# Shaping a minibinder against a Streptomyces SsgA family protein

The starting design is a 73-residue minibinder of three helices, two of which lie against the target, an SsgA family sporulation and cell division regulator from Streptomyces.

Target: MSVVEQYARAHVVTDSPEAEDAVPVLLRYDSEADPLSVHVNLPGLHEGPHDWEFSRDLMERGLSVPATSGGVSIWPCGRVQAVIEFHSAEGVEVMQFDSHALLRFLRRTYTAGAPVGR

Starting binder: NEIEELFEKAREFIYEEPPEELKKHLEEIEKMIEESKDKGFTSKDLRLLKFMESILKEKLEELEEEERKKLLN

In silico complex, binder last:
């Protein structure tokens, strides 16, 4: 299957002061359309951007040590959480995820694999 | 903006600086939060500052616990 989708709960720090207000965020990977990148979508009502794209390699690196590419920074926070910063001309959006959810998503994207012989 | 720049720096000082420098940064952030009443910071700015405060406090507790364990050995 070429598409991997997973909801992961995130505290969208820039939208809400309370961690218990975490919302589902859609993580998506399509090995046929864009095998090098992952897509993050914030559904529902949100002022500002709802969609972001960055390299899968960045997510993998950022879950172990702070990593930045373009306008996206990812870094571990404590033992079980990770922060993703999305920078743009309009400011920053900051999301805090359970790192296990992101690791599970990455594992799924690697088992999906890229098609061979296309 | 000043708060986005401070957040960008937080990544560097959380992982590289000793506890005494982290305490100085925490004091600066707490002062900015107190001053927010008078400066008209946006709600987004304040949420970023409070997030940074919580992360630094957690990191300092972690570092202080590690140091206490070394002294008890």
């Amino acid at each position: 299957m070429s598409v991997v989708e997973q909801y992961a709960r995130a505290h969208v720090v820039t939208d809400s002061p309370e961690a218990e207000d975490a919302v589902p965020v859609l993580l998506r990977y399509d090995s046929e359309a864009d095998p090098l990148s992952v897509h993050v979508n914030l559904p529902g009502l949100h002022e500002g951007p709802h969609d972001w794209e960055f390299s899968r390699d960045l997510m993998e690196r950022g879950l172990s040590v702070p990593a930045t590419s373009g306008g996206v920074s990812i870094w571990p926070c404590g033992r079980v959480q990770a922060v993703i910063e999305f920078h743009s001309a309009e400011g920053v959006e900051v999301m805090q995820f359970d790192s296990h959810a992101l690791l599970r998503f990455l594992r799924r994207t690697y088992t999906a694999g890229a098609p061979v012989g296309r | 903006n000043e708060i986005e720049e401070l957040f960008e720096k937080a990544r560097e000082f959380i992982y590289e600086e000793p506890p005494e420098e982290l305490k100085k940064h925490l004091e600066e952030i707490e002062k900015m939060i107190e001053e927010s009443k008078d400066k008209g910071f946006t709600s987004k700015d304040l949420r970023l500052l409070k997030f940074m405060e919580s992360i630094l406090k957690e990191k300092l507790e972690e570092l202080e616990e590690e140091e206490r364990k070394k002294l008890l050995n």

Binder helix 1 gathers F7, R11 and I14 around the target's W75, while helix 3 lays L48, F51 and I55 along a largely hydrophobic patch. All structures and binding effects here are model predictions, and experiments might show otherwise. Each variant is compared with the reference, the best design up to that point.

## The hydrophobic patch and its rim

What does E58F do at the rim? Binder E58 only grazes the target's G78. The variant ranks lower, and the model cannot place it with confidence. So faint an original contact does little to explain why.

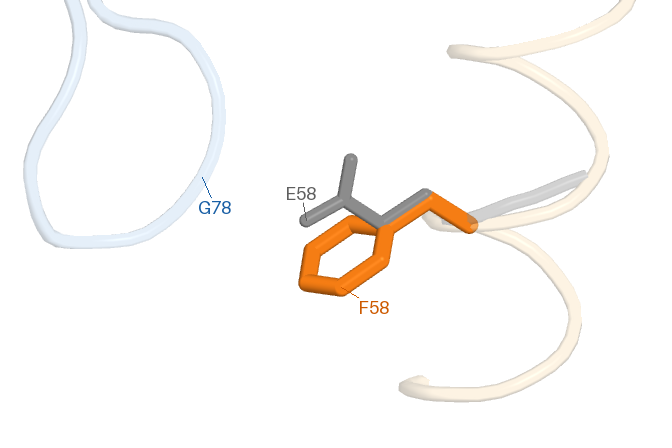
E58F near target G78, overlaid on the reference pose, with the old side chain gray, the new one orange and target residues blue. The close-ups each come from a single predicted structure, whose polar contacts are dashed; the text counts only contacts that most of the models share.

How about L48N? The binder's leucine rests against target T14 and V94. This replacement is computed to be unfavorable and leaves the pose uncertain. Asparagine's polar amide is probably a poor partner for the methyl groups there.

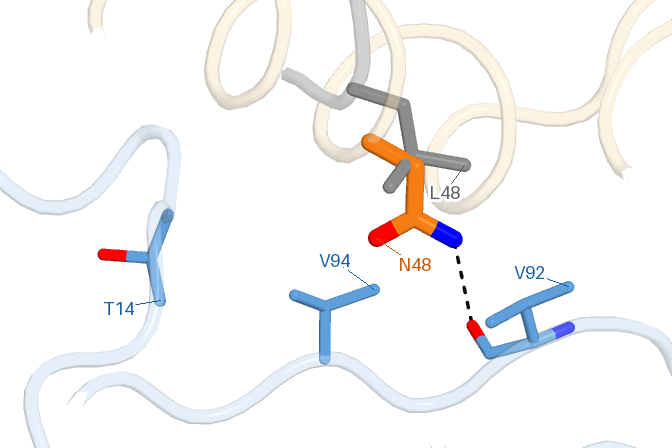
L48N beside target T14, V92 and V94.

How does F7Q fare on helix 1? Binder F7 touches target W75, E85 and V94. The variant ranks far lower, with no reliable pose, which suggests that this spot prefers a nonpolar side chain.

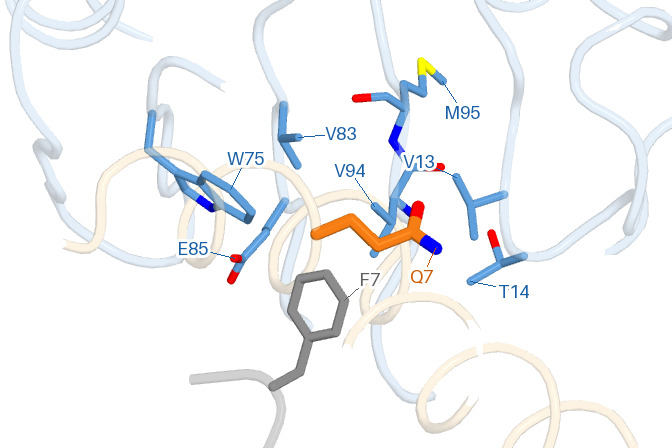
F7Q overlaid on the reference pose, near target W75, E85 and V94.

And F7L, replacing the same ring? This variant ranks higher and becomes the reference. Leucine touches only target E85. Binder F51 trades target Q96 for V94, and binder Y15 gains target V65 while losing its packing and backbone hydrogen bond with P76. A smaller nonpolar group may let the neighbors settle differently.

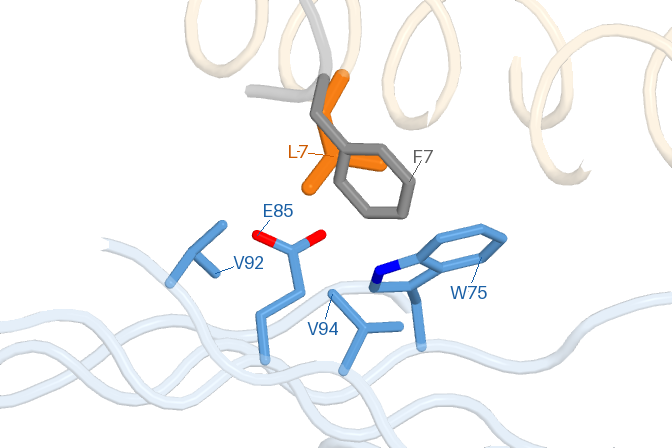
F7L with target W75, E85, V92 and V94.

What happens with F51W? Binder F51 now lies against target V13, V83 and V94. The replacement is computed to be favorable and is carried forward. Tryptophan keeps those partners, reaches target W75 and hydrogen-bonds to Q96. Its broad ring likely covers more of the patch while offering an NH to the polar edge.

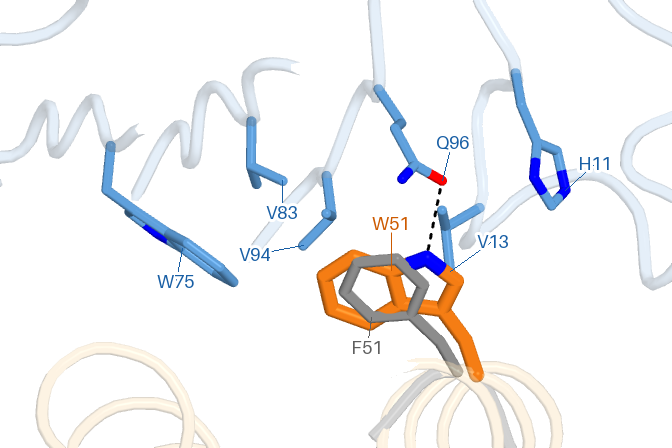
F51W among target V13, W75, V83, V94 and Q96.

## Around the target's T14

What comes of L7S/R47Q? Binder L7 touches target E85, while binder R47 hydrogen-bonds to the backbone of target T14 and lies along D15, S16 and P17. The pair ranks much lower, and no dependable pose emerges. Serine gives up nonpolar bulk and glutamine gives up reach and charge, so either could be responsible.

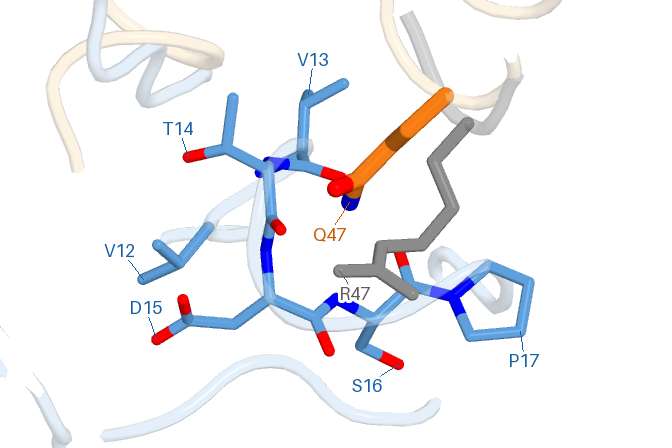
R47Q overlaid on the reference pose, beside target V12 through P17.

Where does I14L/L48K land? Binder I14 leans on target W75, and binder L48 on target T14 and V94. Together the replacements are computed to be strongly unfavorable. L14 still touches W75, but K48 leaves V94 for target V92, taking over the backbone hydrogen bond that binder K44 made there. Binder R11 also loses packing against target S73. A charge in a hydrophobic spot is the likelier culprit, in keeping with L48N, though it is not tested alone.

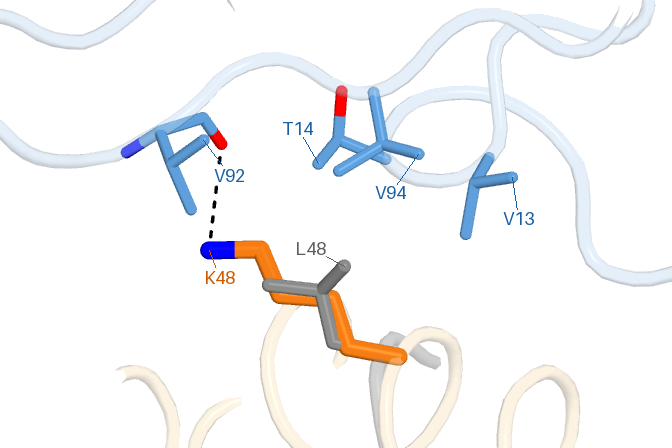
L48K near target V13, T14, V92 and V94.

## The far end of helix 3

Does K59N matter, given that binder K59 has no lasting contact with the target? The variant ranks lower. Asparagine makes no steady contact either, so the interface offers no explanation, although its weaker helix-forming tendency could play a part.

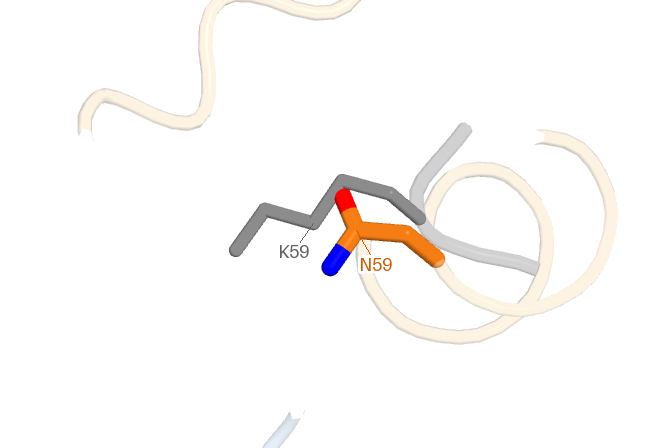
K59N, with no target residue close enough to draw.

What about E64A/E66D? Neither binder glutamate holds a steady target contact. The pair ranks higher and joins the reference. A64 stays clear of the target, while D66 forms a salt bridge with target R79. The shorter acid may position its charge better, but helix-friendly alanine could also contribute.

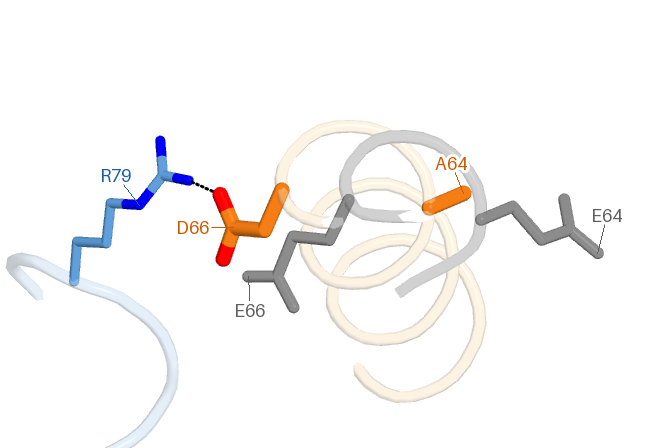
E66D and E64A with target R79.

How does E17A/E62I compare? Binder E17 sits in a loop without a steady target partner, and binder E62 lies against target R79. This combination is computed to be favorable, so both replacements stay. A17 remains unengaged, I62 touches target G78 and R79, and binder E65 gains a salt bridge to R79. Isoleucine plausibly supports the arginine's carbon chain while nearby acids meet its tip, though the two replacements cannot be credited separately.

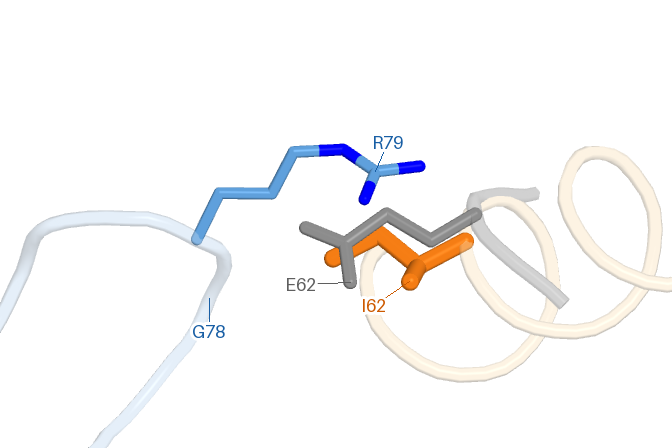
E62I beside target G78 and R79.

## The sites at target W75 and R79

What follows from R11I/D66E? Binder R11 touches target P66, S73 and W75, with a hydrogen bond to S73 and a salt bridge to E85. Binder D66 pairs with target R79. The variant falls far below the reference and cannot be placed reliably. Since earlier references carry E66, suspicion rests mainly on isoleucine, which can make neither of arginine's polar interactions.

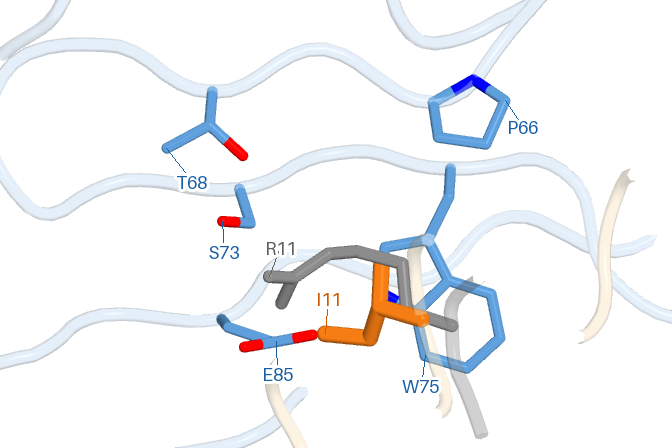
R11I overlaid on the reference pose, with target P66, T68, S73, W75 and E85.

And W51Y/I62T? Binder W51 spans target V13, W75, V83 and V94 and bonds to Q96, while binder I62 covers target G78 and R79. The pair is computed to be unfavorable. Tyrosine keeps the Q96 hydrogen bond but, of the other partners, only V13. Threonine has no steady contact, and binder E65 loses its salt bridge. Reduced packing at both sites probably outweighs small gains elsewhere.

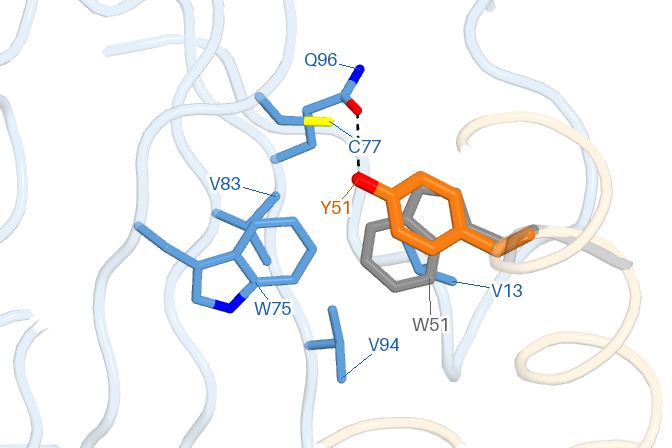
W51Y with target V13, W75, C77, V83, V94 and Q96.

## Helix 2 and the charged surface

What does the charge reversal E34K do? Binder E34, on helix 2, has no regular target partner. The ranking is essentially unchanged, and the reference stands. Lysine is equally unengaged, so charge here seems to matter little.

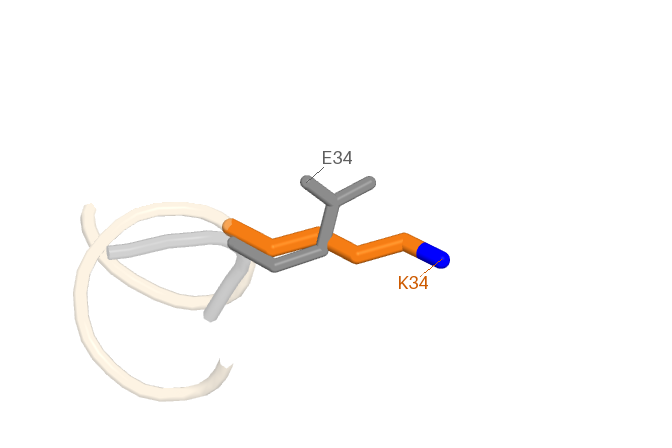
E34K, with no target residue within drawing range.

How does K44Q/D66W turn out? Binder K44 touches target T14, hydrogen-bonds to the V92 backbone and forms a salt bridge with E93. Binder D66 has its bridge to target R79. The variant ranks far lower. The pose shifts, neither new residue holds a contact, and binder I14 leaves target W75. Removing charge pairs at both ends of helix 3 may loosen its placement.

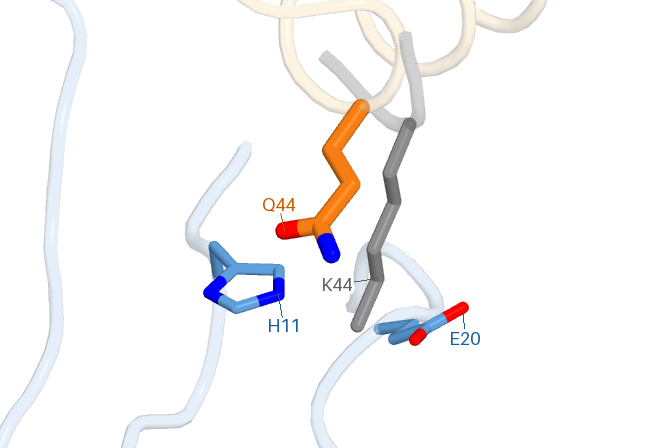
K44Q with the old binder overlaid on the new pose, near target H11 and E20.

Does K39R make a difference? Binder K39, also on helix 2, lacks a steady target contact. The replacement is computed to be about neutral and is not kept. Arginine preserves the charge and likewise finds no partner.

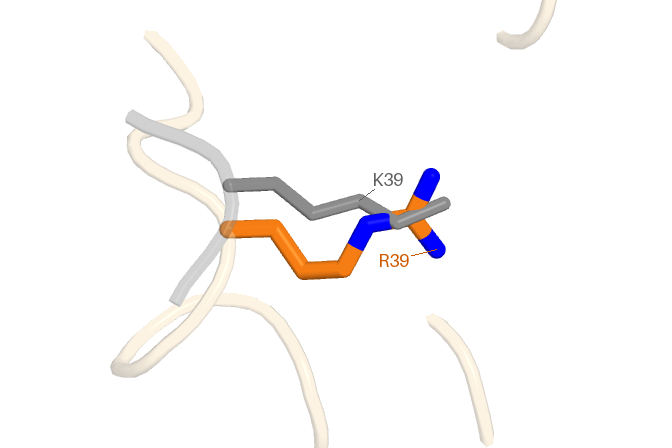
K39R, with no target residue near enough to show.

What is the effect of E27P/D45Q? Neither E27 on binder helix 2 nor D45 on helix 3 steadily touches the target. The pair ranks much lower. The new residues make no contacts themselves, but binder R11 loses packing on target P66 and S73, and binder I55 leaves target W75, while helix 1 picks up other contacts. Proline may distort helix 2 and disturb the bundle, although D45Q could share the blame.

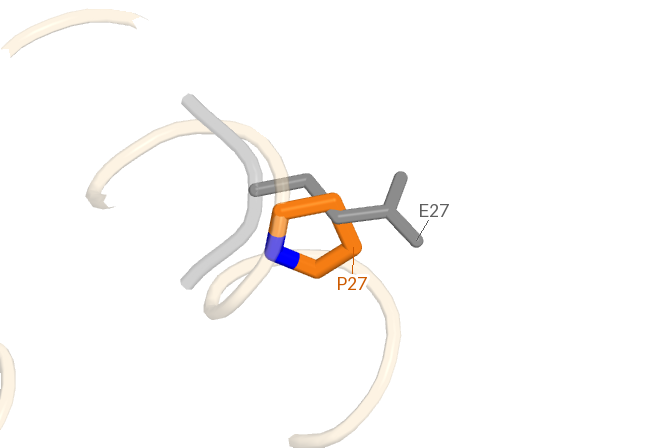
E27P with the old binder overlaid on the new pose and no target residue in range.

What about R11Q/E65K? Binder R11 ties together target P66, S73, W75 and E85, and binder E65 pairs with target R79. This variant is computed to be highly unfavorable, with an uncertain pose. Glutamine cannot form R11's salt bridge, and lysine would bring a like charge toward R79, so both may contribute.

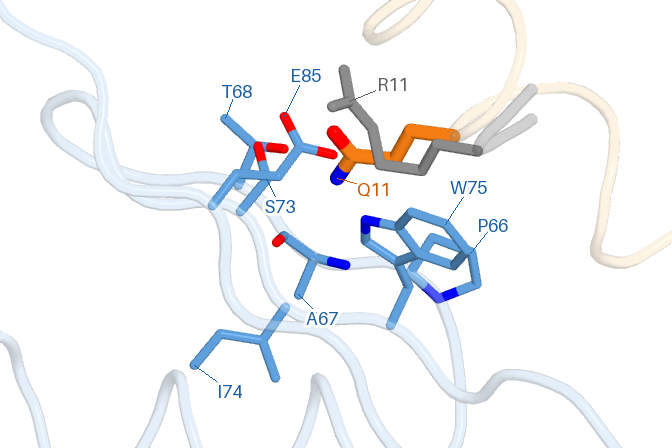
R11Q overlaid on the reference pose, near target P66, S73, W75 and E85.

## What this target wants

The best design carries F7L/E17A/F51W/E62I/E64A/E66D. It ranks far higher than the start and has a confidently predicted interface.

Final binder: NEIEELLEKAREFIYEAPPEELKKHLEEIEKMIEESKDKGFTSKDLRLLKWMESILKEKLEILAEDERKKLLN

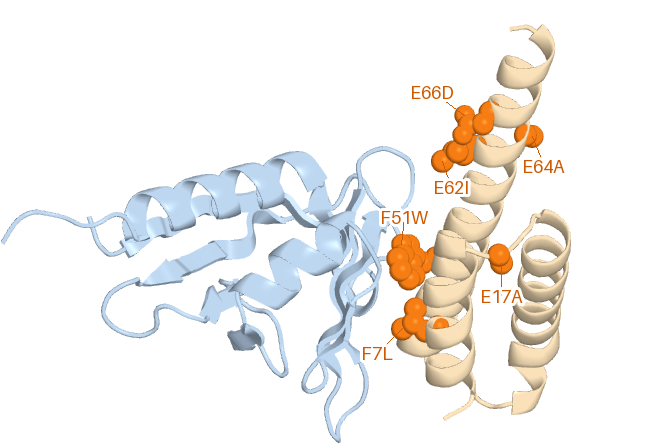
The final complex, with the target pale blue, the binder pale orange and side chains that differ from the start as orange spheres.

The predictions favor a hydrophobic center on the binder: tryptophan at 51 to span the patch and bond to target Q96, leucine at 48 against target T14 and V94, and leucine at 7 in preference to phenylalanine. Binder I14 and I55 pack against target W75, and binder Y15 against target V65 and P66.

Around that center, the predictions favor long, positive binder side chains: R11 for target S73 and E85, K44 for target V92 and E93, and R47 for the target's T14 backbone. Target R79 appears best served by nonpolar I62 beside acidic E65 and D66. Evidence for these outer positions comes from paired replacements, so each individual role is less certain.

The predictions argue against polar side chains at binder positions 7 and 48, phenylalanine at 58 and asparagine at 59. More tentatively, they disfavor removing salt bridges, adding positive charge near target R79 and putting proline inside helix 2.